The target is a DUF5615 domain-containing protein from an unclassified member of the Deltaproteobacteria, and the sequence used here may be just one domain of it. The site combines a helical surface, an adjoining set of strands and the C-terminal tail, and it presents both hydrophobic side chains and several arginines.

Target sequence: MSRATDRQILEYARDEQHIVITLDSDFHAILAVDNLDSPSVVRIRQEGLRGPELAKLLEKIRSRIGKQLENGAMATITEKTMRIRKIPLQESD

The starting binder was a 114-residue nanobody (VHH): QVQLVETGGGLVQPGGSLRLSCTASGFTVSDYNMTWYRQAPGKQRELVAVITDIDGRTNYTDSVRGRFTISRDNTKNMVYLQMNSLKPEDTAVYYCNVLWSSSWGQGTQVTVSS

Here is the predicted structure of the unmutated complex.
């Protein structure tokens, strides 16, 4: 998938106030390079999640970090951890 | 103990090239999105390049795209920044970091001047 297409996806999600959920690391890299303050992007680093397991994980994400995601954040979810950082990564002091 | 040490800075004429190196210890560089940032005097630190974890795709800010190349050597646990066609505007202290970290090392000074 081209990076121009990934930027279009981020632009659409920002304009619609959507959170992006992805398996791909490219969206976090673009948030960083372009120093974007939205949309929030959640990267899931767990493979083989389907149906009920994925729904359960998404609910856990919403309940634990939903407020942070509403305020602009990038997050990485592994089997054992949820790592999160507020965006934009580079703010005025 | 996690540590990142930047080297390779120096004084270079406009149009010249430098390669910066970042030696990582205490973690494996391919497990993280790795970055180069720079900070010019009186300015905020700005990101210039990212190399993604596992598959190593690269991203650059517009000001350096086509001139700078981020890369890594997983066997040496190192990250590099190849800087070509250097301009006076590239003068800064350059820092290597993990994307998720707000802790900074000493950096390495790059000065582009006639």
């Amino acid at each position: 998938m081209s990076r121009a297409t990934d930027r279009q996806i981020l632009e659409y999600a920002r304009d619609e106030q959507h959170i992006v959920i992805t398996l791909d690391s490219d969206f976090h890299a673009i948030l960083a390079v372009d120093n974007l303050d939205s949309p929030s992007v959640v990267r899931i680093r767990q493979e083989g999640l389907r149906g009920p397991e994925l729904a359960k994980l998404l609910e856990k994400i919403r309940s634990r970090i939903g407020k942070q995601l509403e305020n602009g954040a990038m997050a990485t979810i592994t089997e054992k951890t949820m790592r999160i950082r507020k965006i934009p990564l580079q703010e005025s002091d | 103990q996690v540590q990142l040490v930047e080297t390779g800075g120096g004084l270079v004429q406009p149009g010249g090239s430098l390669r910066l190196s970042c030696t990582a210890s205490g973690f494996t560089v391919s497990d993280y999105n790795m970055t180069w940032y720079r900070q010019a005097p009186g300015k905020q630190r700005e990101l210039v390049a990212v190399i993604t974890d596992i598959d190593g795709r690269t991203n650059y800010t517009d000001s350096v795209r086509g001139r700078f190349t981020i890369s890594r050597d997983n066997t040496k646990n190192m990250v590099y920044l190849q800087m070509n066609s250097l301009k006076p505007e590239d003068t800064a202290v350059y820092y290597c970091n993990v994307l998720w970290s707000s802790s900074w090392g000493q950096g390495t000074q790059v000065t582009v001047s006639s």

Residues are numbered sequentially along each chain, not by an antibody scheme. All structures and outcomes here were computed rather than measured, so real binding could differ.

In the starting model, the binder's CDR3 placed L99 and W100 against the target's strand region around M74. In CDR2, D53 formed salt bridges with target R43 and R45, and R57 did the same with target D24 and D26. The binder's L47, V50, N59 and T61 gathered around V33 on the target's helical surface.

## Variant 1: W100→F

With W100→F in CDR3, the nanobody was expected to be a stronger binder than the starting design. The tryptophan had packed against a patch formed by target H28, M74, A75, T76, R83, I84 and R85, and phenylalanine reached all the same residues. The contacts therefore did not explain the gain, although the smaller, wholly nonpolar ring may have fitted more comfortably. This variant became the current lead.

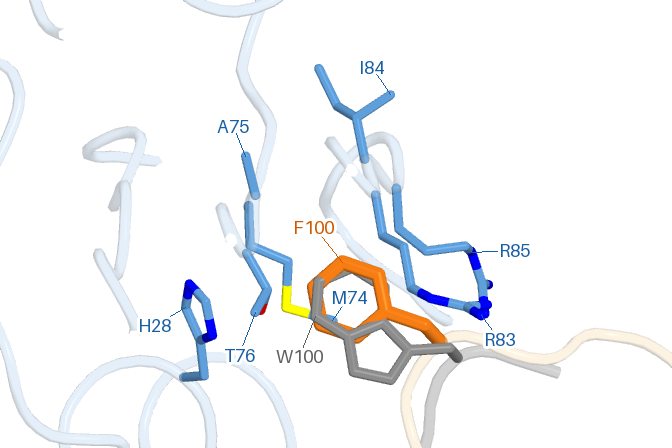
W100→F beside target H28, M74, A75, T76, R83, I84 and R85, with the old side chain in gray, the new one in orange and target residues in blue. In every panel, a dashed line is a polar contact in that particular model; a bond that most other predictions lack is treated as absent in the text.

## Variant 2: T58→P

T58→P, in CDR2, gave what was expected to be a stronger binder than the current lead. Threonine and proline both made a backbone hydrogen bond to target R3, so there was no new contact to credit. Proline restricts backbone motion, and it may have held this stretch in a shape suited to the target. P58 was carried forward alongside F100.

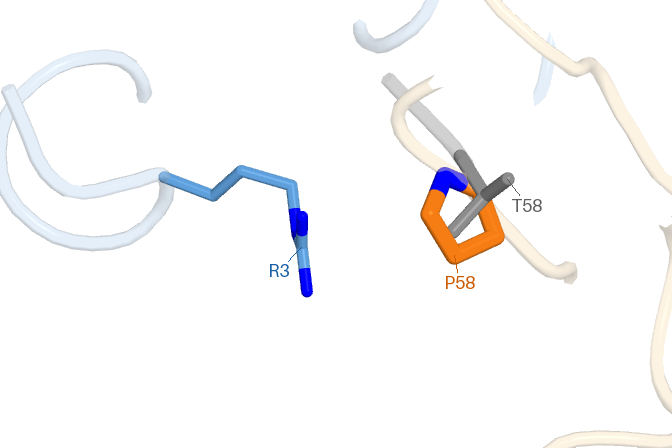
T58→P shown with target R3.

## Variant 3: F100→Y

The mutation F100→Y was expected to make a much weaker binder. Tyrosine formed hydrogen bonds to target H28 and T76, but of the phenylalanine's broad packing it kept only the contact with M74. The added hydroxyl probably forced the ring to sit differently, and the new hydrogen bonds apparently did not repay the lost packing. The current lead kept F100.

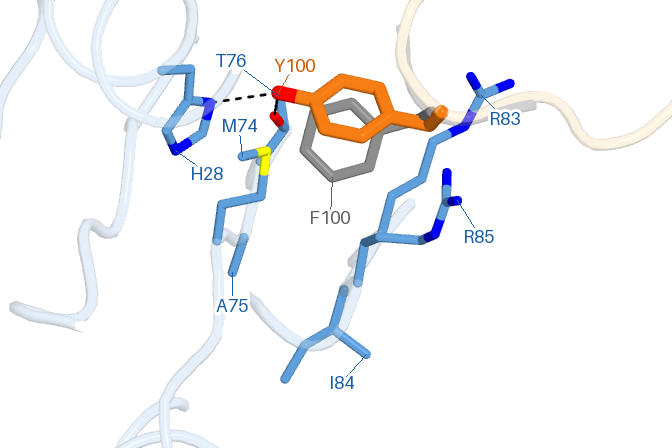
F100→Y among target H28, M74, A75, T76, R83, I84 and R85.

## Variant 4: F100→N

A much weaker binder was also predicted for F100→N. Where the ring had covered the patch, the short, polar asparagine only grazed target M74, R85 and L89. Elsewhere, the binder's D53 lost its salt bridge to target R45, and L99 lost a backbone hydrogen bond to target R85. Leaving the patch poorly filled seems to have unsettled other parts of the interface, and the mutation was dropped.

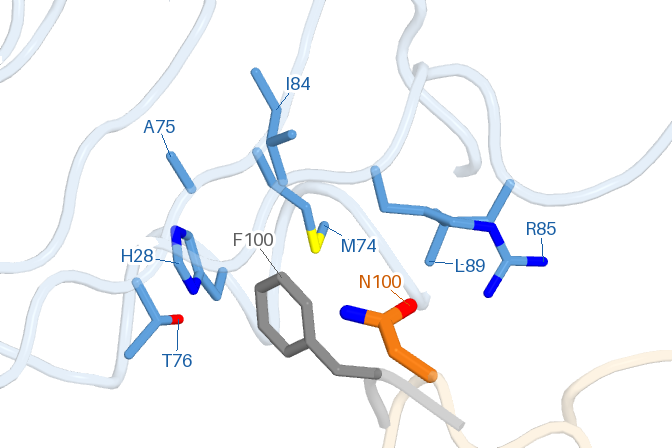
F100→N with target H28, M74, A75, T76, I84, R85 and L89.

## Variant 5: L99→F

Next door in CDR3, L99→F was expected to give a weaker binder. Leucine had packed against target H28 and M74 while its backbone hydrogen-bonded to R85. Phenylalanine kept that packing and reached A32 as well, but the backbone bond disappeared and the binder's F100 lost touch with target H28. A second ring may have crowded the loop out of its preferred position. L99 stayed.

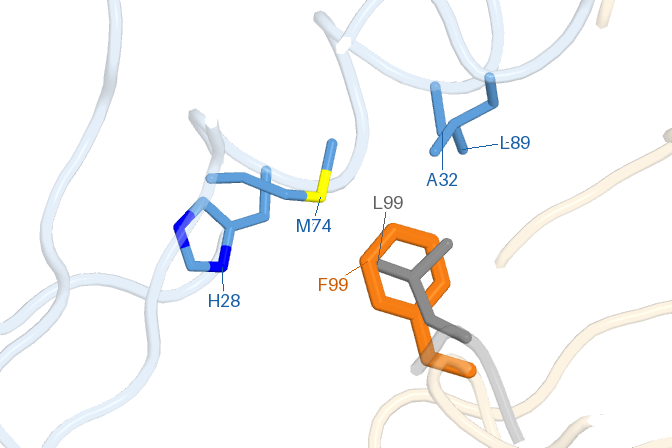
L99→F near target H28, A32, M74 and L89.

## Variant 6: N33→F + F100→L

Combining N33→F in CDR1 with F100→L produced a variant expected to be a much weaker binder. The asparagine had only brushed target S25, H28 and R43, whereas F33 packed against S25, H28 and A29. L100, meanwhile, left most of the phenylalanine's patch and rested on target R85 and L89.

The binder gained a hydrogen bond from T52 to target S25, and L99 traded target H28 for A32. However, both D31's backbone hydrogen bond and D53's salt bridge to target R45 were lost. This suggested a shifted pose, though the blame could not be divided between the mutations. Neither was kept.

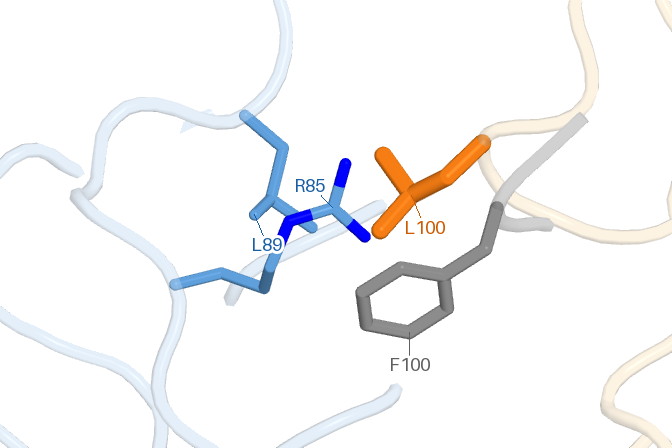
F100→L with target R85 and L89, the old binder laid onto the new pose.

## Variant 7: I54→H + S101→D

The pair I54→H + S101→D was expected to make the nanobody a stronger binder. Position 54 in CDR2 remained peripheral, with isoleucine skimming target R43 and histidine skimming R45. In CDR3, serine had made only glancing contact with target R85, while aspartate formed a salt bridge with R83.

An acid suits this arginine-rich edge of the patch, so the salt bridge is a plausible explanation, but the mutations were not tested separately. Both joined P58 and F100 in the current lead.

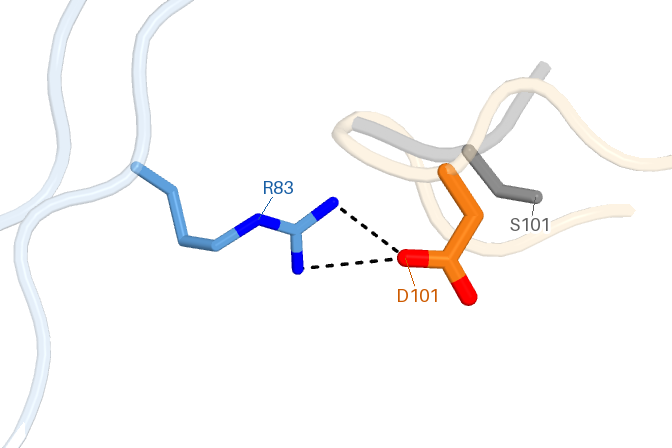
S101→D shown with target R83.

## Variant 8: P58→I

For P58→I, the expectation was a weaker binder than the current lead. The backbone hydrogen bond to target R3 survived, but the neighbouring CDR2 contacts changed. The binder's R57 gained salt bridges to target D6 and D24, D55 came close to the like-charged target D24, and N59 stopped packing on target A29. Without proline's constraint, the loop may have settled less favorably despite the extra salt bridges. P58 was retained.

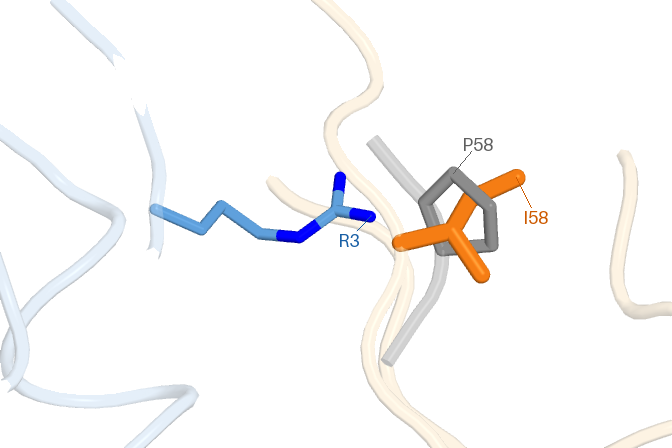
P58→I next to target R3.

## Variant 9: D53→N

D53→N, in CDR2, was expected to leave a much weaker binder. Aspartate had formed salt bridges with target R43 and R45, and asparagine replaced these with a hydrogen bond to S25. Because the two side chains are nearly the same size and shape, the result pointed to the negative charge as the important feature. The current lead was unchanged.

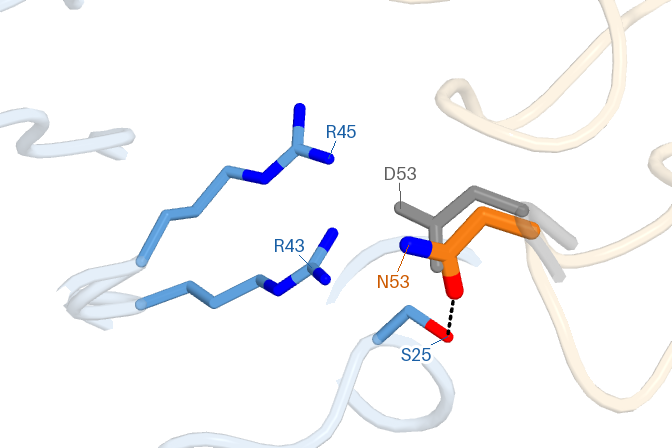
D53→N with target S25, R43 and R45.

## Variant 10: D53→W

At the same position, D53→W was predicted to be a much weaker binder too. The complex could not be modelled reliably, so no new contacts could be assigned. Tryptophan lacks the charge that paired with target R43 and R45 and adds considerable bulk, either of which could have contributed. D53 remained in place.

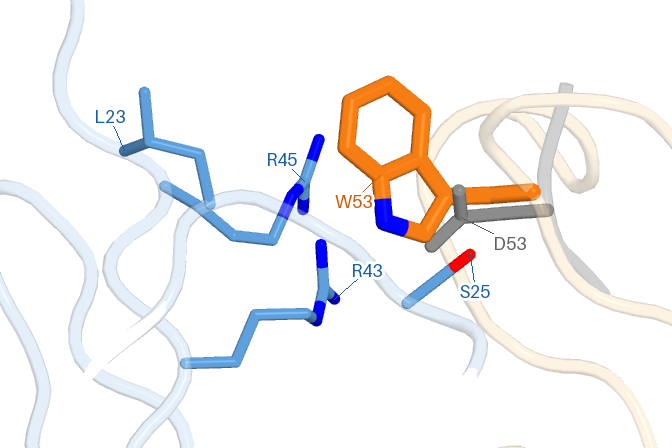
D53→W near target L23, S25, R43 and R45.

## Variant 11: P58→Y

The P58→Y variant was expected to be a much weaker binder. Its placement on the target was uncertain, leaving the fate of the backbone bond to target R3 unknown. Like threonine and isoleucine, tyrosine lacks proline's backbone constraint, and its large ring may have been an additional burden. It was not carried forward.

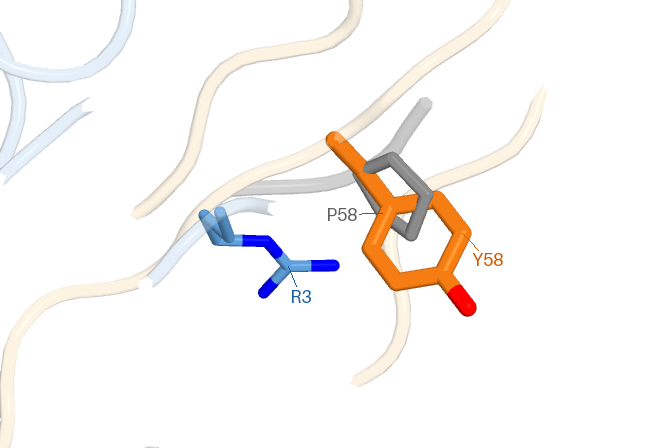
P58→Y shown with target R3.

## Variant 12: F100→D

Making F100→D gave a much weaker binder in the predictions. In the current lead, F100 covered its patch and also made a backbone hydrogen bond to target R83. D100 exchanged all this for a salt bridge to R83, while the binder's D101 lost its own bridge to that arginine.

L99 picked up target A32, but the binder also lost N33's hydrogen bond to the target S25 backbone and D53's salt bridge to target R45. An acid beside R83 apparently could not substitute for nonpolar packing, so F100 stayed.

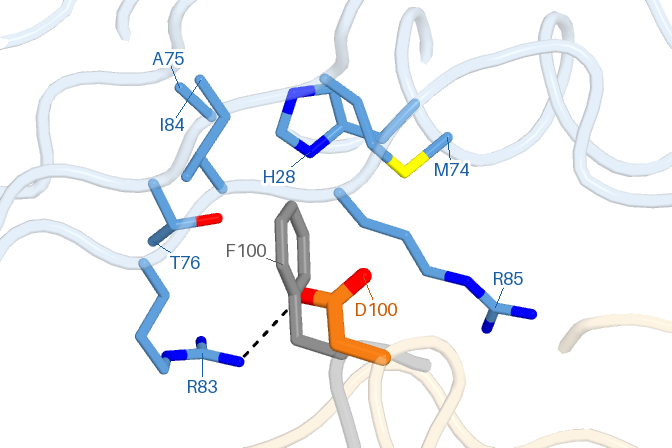
F100→D among target H28, M74, A75, T76, R83, I84 and R85.

## Variant 13: T52→Y

In CDR2, T52→Y was expected to yield a much weaker binder. Threonine had packed against target S25, and with tyrosine no dependable binding arrangement emerged. There may be too little room for a large ring against this helical surface, though the uncertain structure could not confirm that. T52 was kept.

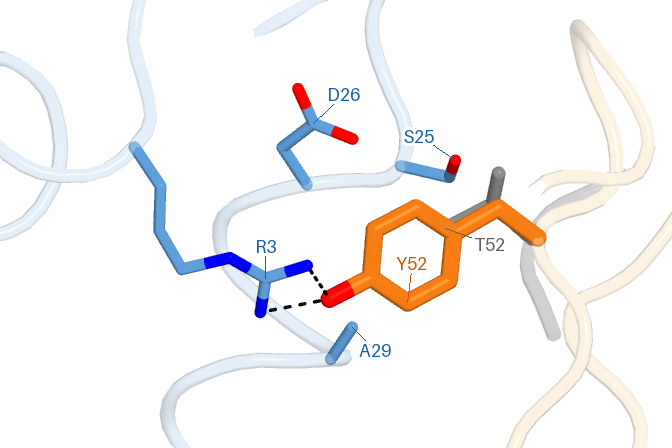
T52→Y with target R3, S25, D26 and A29.

## Variant 14: F100→W + D101→S

F100→W + D101→S restored the starting CDR3 and was expected to be a much weaker binder than the current lead. Tryptophan covered the same patch but lacked the backbone hydrogen bond to target R83. Serine gave up the R83 salt bridge and made no consistent contact.

The binder's R57 gained a salt bridge to target D24, while N33 lost its bond to target S25 and L99 lost contact with target H28. Since H54 and P58 were still present, the result supported the value of F100 and D101 as a pair, without separating their shares. Both were retained.

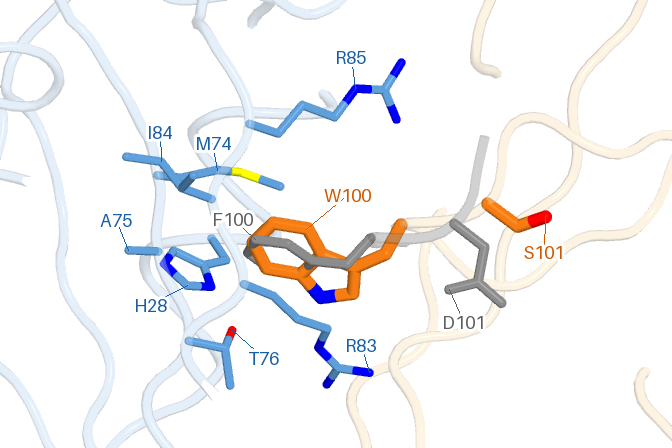
F100→W + D101→S with target H28, M74, A75, T76, R83, I84 and R85.

## Variant 15: N33→H + F100→L

With N33→H + F100→L, the nanobody was expected to be about as strong a binder as the current lead. Asparagine's hydrogen bond to the target S25 backbone gave way to histidine packing on S25 and H28 and hydrogen-bonding to H28. Leucine covered a smaller part of the patch, namely M74, A75, R83 and R85, and lacked the backbone bond to R83.

The binder's D31 replaced D53 as the salt-bridge partner of target R45. Y32 gained packing on target R83 and L99 on A32, while V50 lost target V33. These exchanges may have roughly cancelled out.

Leucine at 100 was therefore tolerable in this setting, unlike in variant 6. H33 could have compensated, but H54 and D101 also distinguished the two variants. The current lead was not replaced.

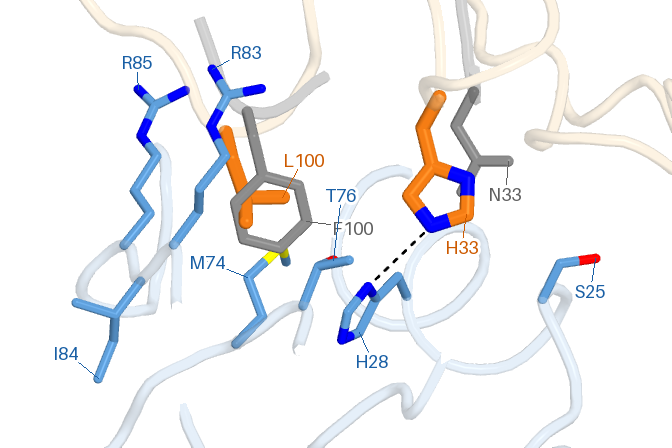
N33→H + F100→L with target S25, H28, M74, T76, R83, I84 and R85.

## Variant 16: D53→G + L99→R

A much weaker binder was expected from D53→G + L99→R. The model could not settle on how this variant docked. Glycine removed the acid facing target R43 and R45, and arginine put a positive charge near target R85, where leucine had packed on H28 and M74. The earlier D53 variants suggested that losing the acid could have been enough, so the effect of R99 remained unresolved. Neither mutation was adopted.

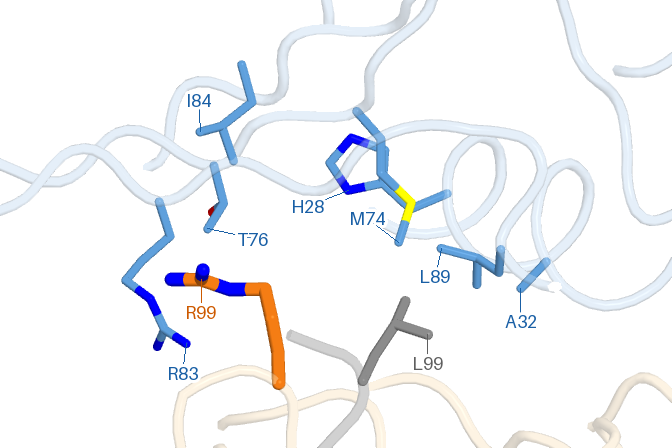
L99→R with target H28, A32, M74, T76, R83, I84 and L89, the variant laid onto the earlier design's pose.

## The final design and what the target wants

The best design overall was variant 7, carrying I54→H + T58→P + W100→F + S101→D. Its interface was modelled with confidence, and it was expected to be a much stronger binder than the starting nanobody.

Final sequence: QVQLVETGGGLVQPGGSLRLSCTASGFTVSDYNMTWYRQAPGKQRELVAVITDHDGRPNYTDSVRGRFTISRDNTKNMVYLQMNSLKPEDTAVYYCNVLFDSSWGQGTQVTVSS

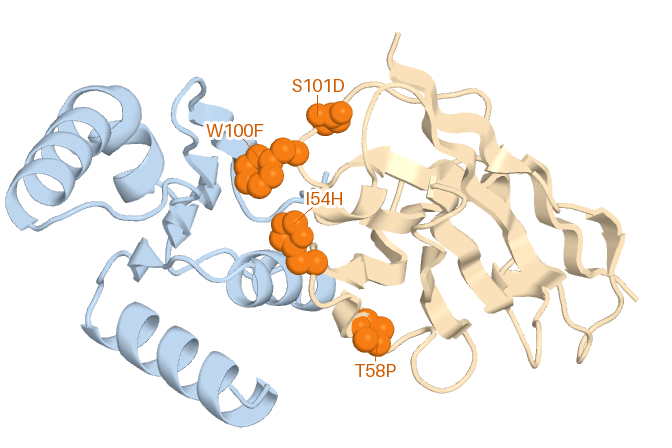
The whole final complex, with the target in pale blue, the binder in pale orange and the side chains that differ from the start as orange spheres.

The predictions favored a nonpolar side chain at binder position 100, preferably phenylalanine, on the patch around target H28, M74 and R83 to R85. Leucine matched it only in one combination that included H33. They also favored leucine at 99 and, as part of a combination, aspartate at 101 facing target R83.

In CDR2, they favored a negative charge at 53 for target R43 and R45, a compact threonine at 52 against S25, and proline at 58 near R3. The binder's L47, V50, N59 and T61 packed around target V33, and R57 paired with target D26, but these positions were never varied.

The predictions argued against tyrosine, asparagine or aspartate at 100, against removing the charge at 53, and against large rings at 52, 58 or 99. New hydrogen bonds or salt bridges did not make up for disturbing the main packing or the existing charge pairs.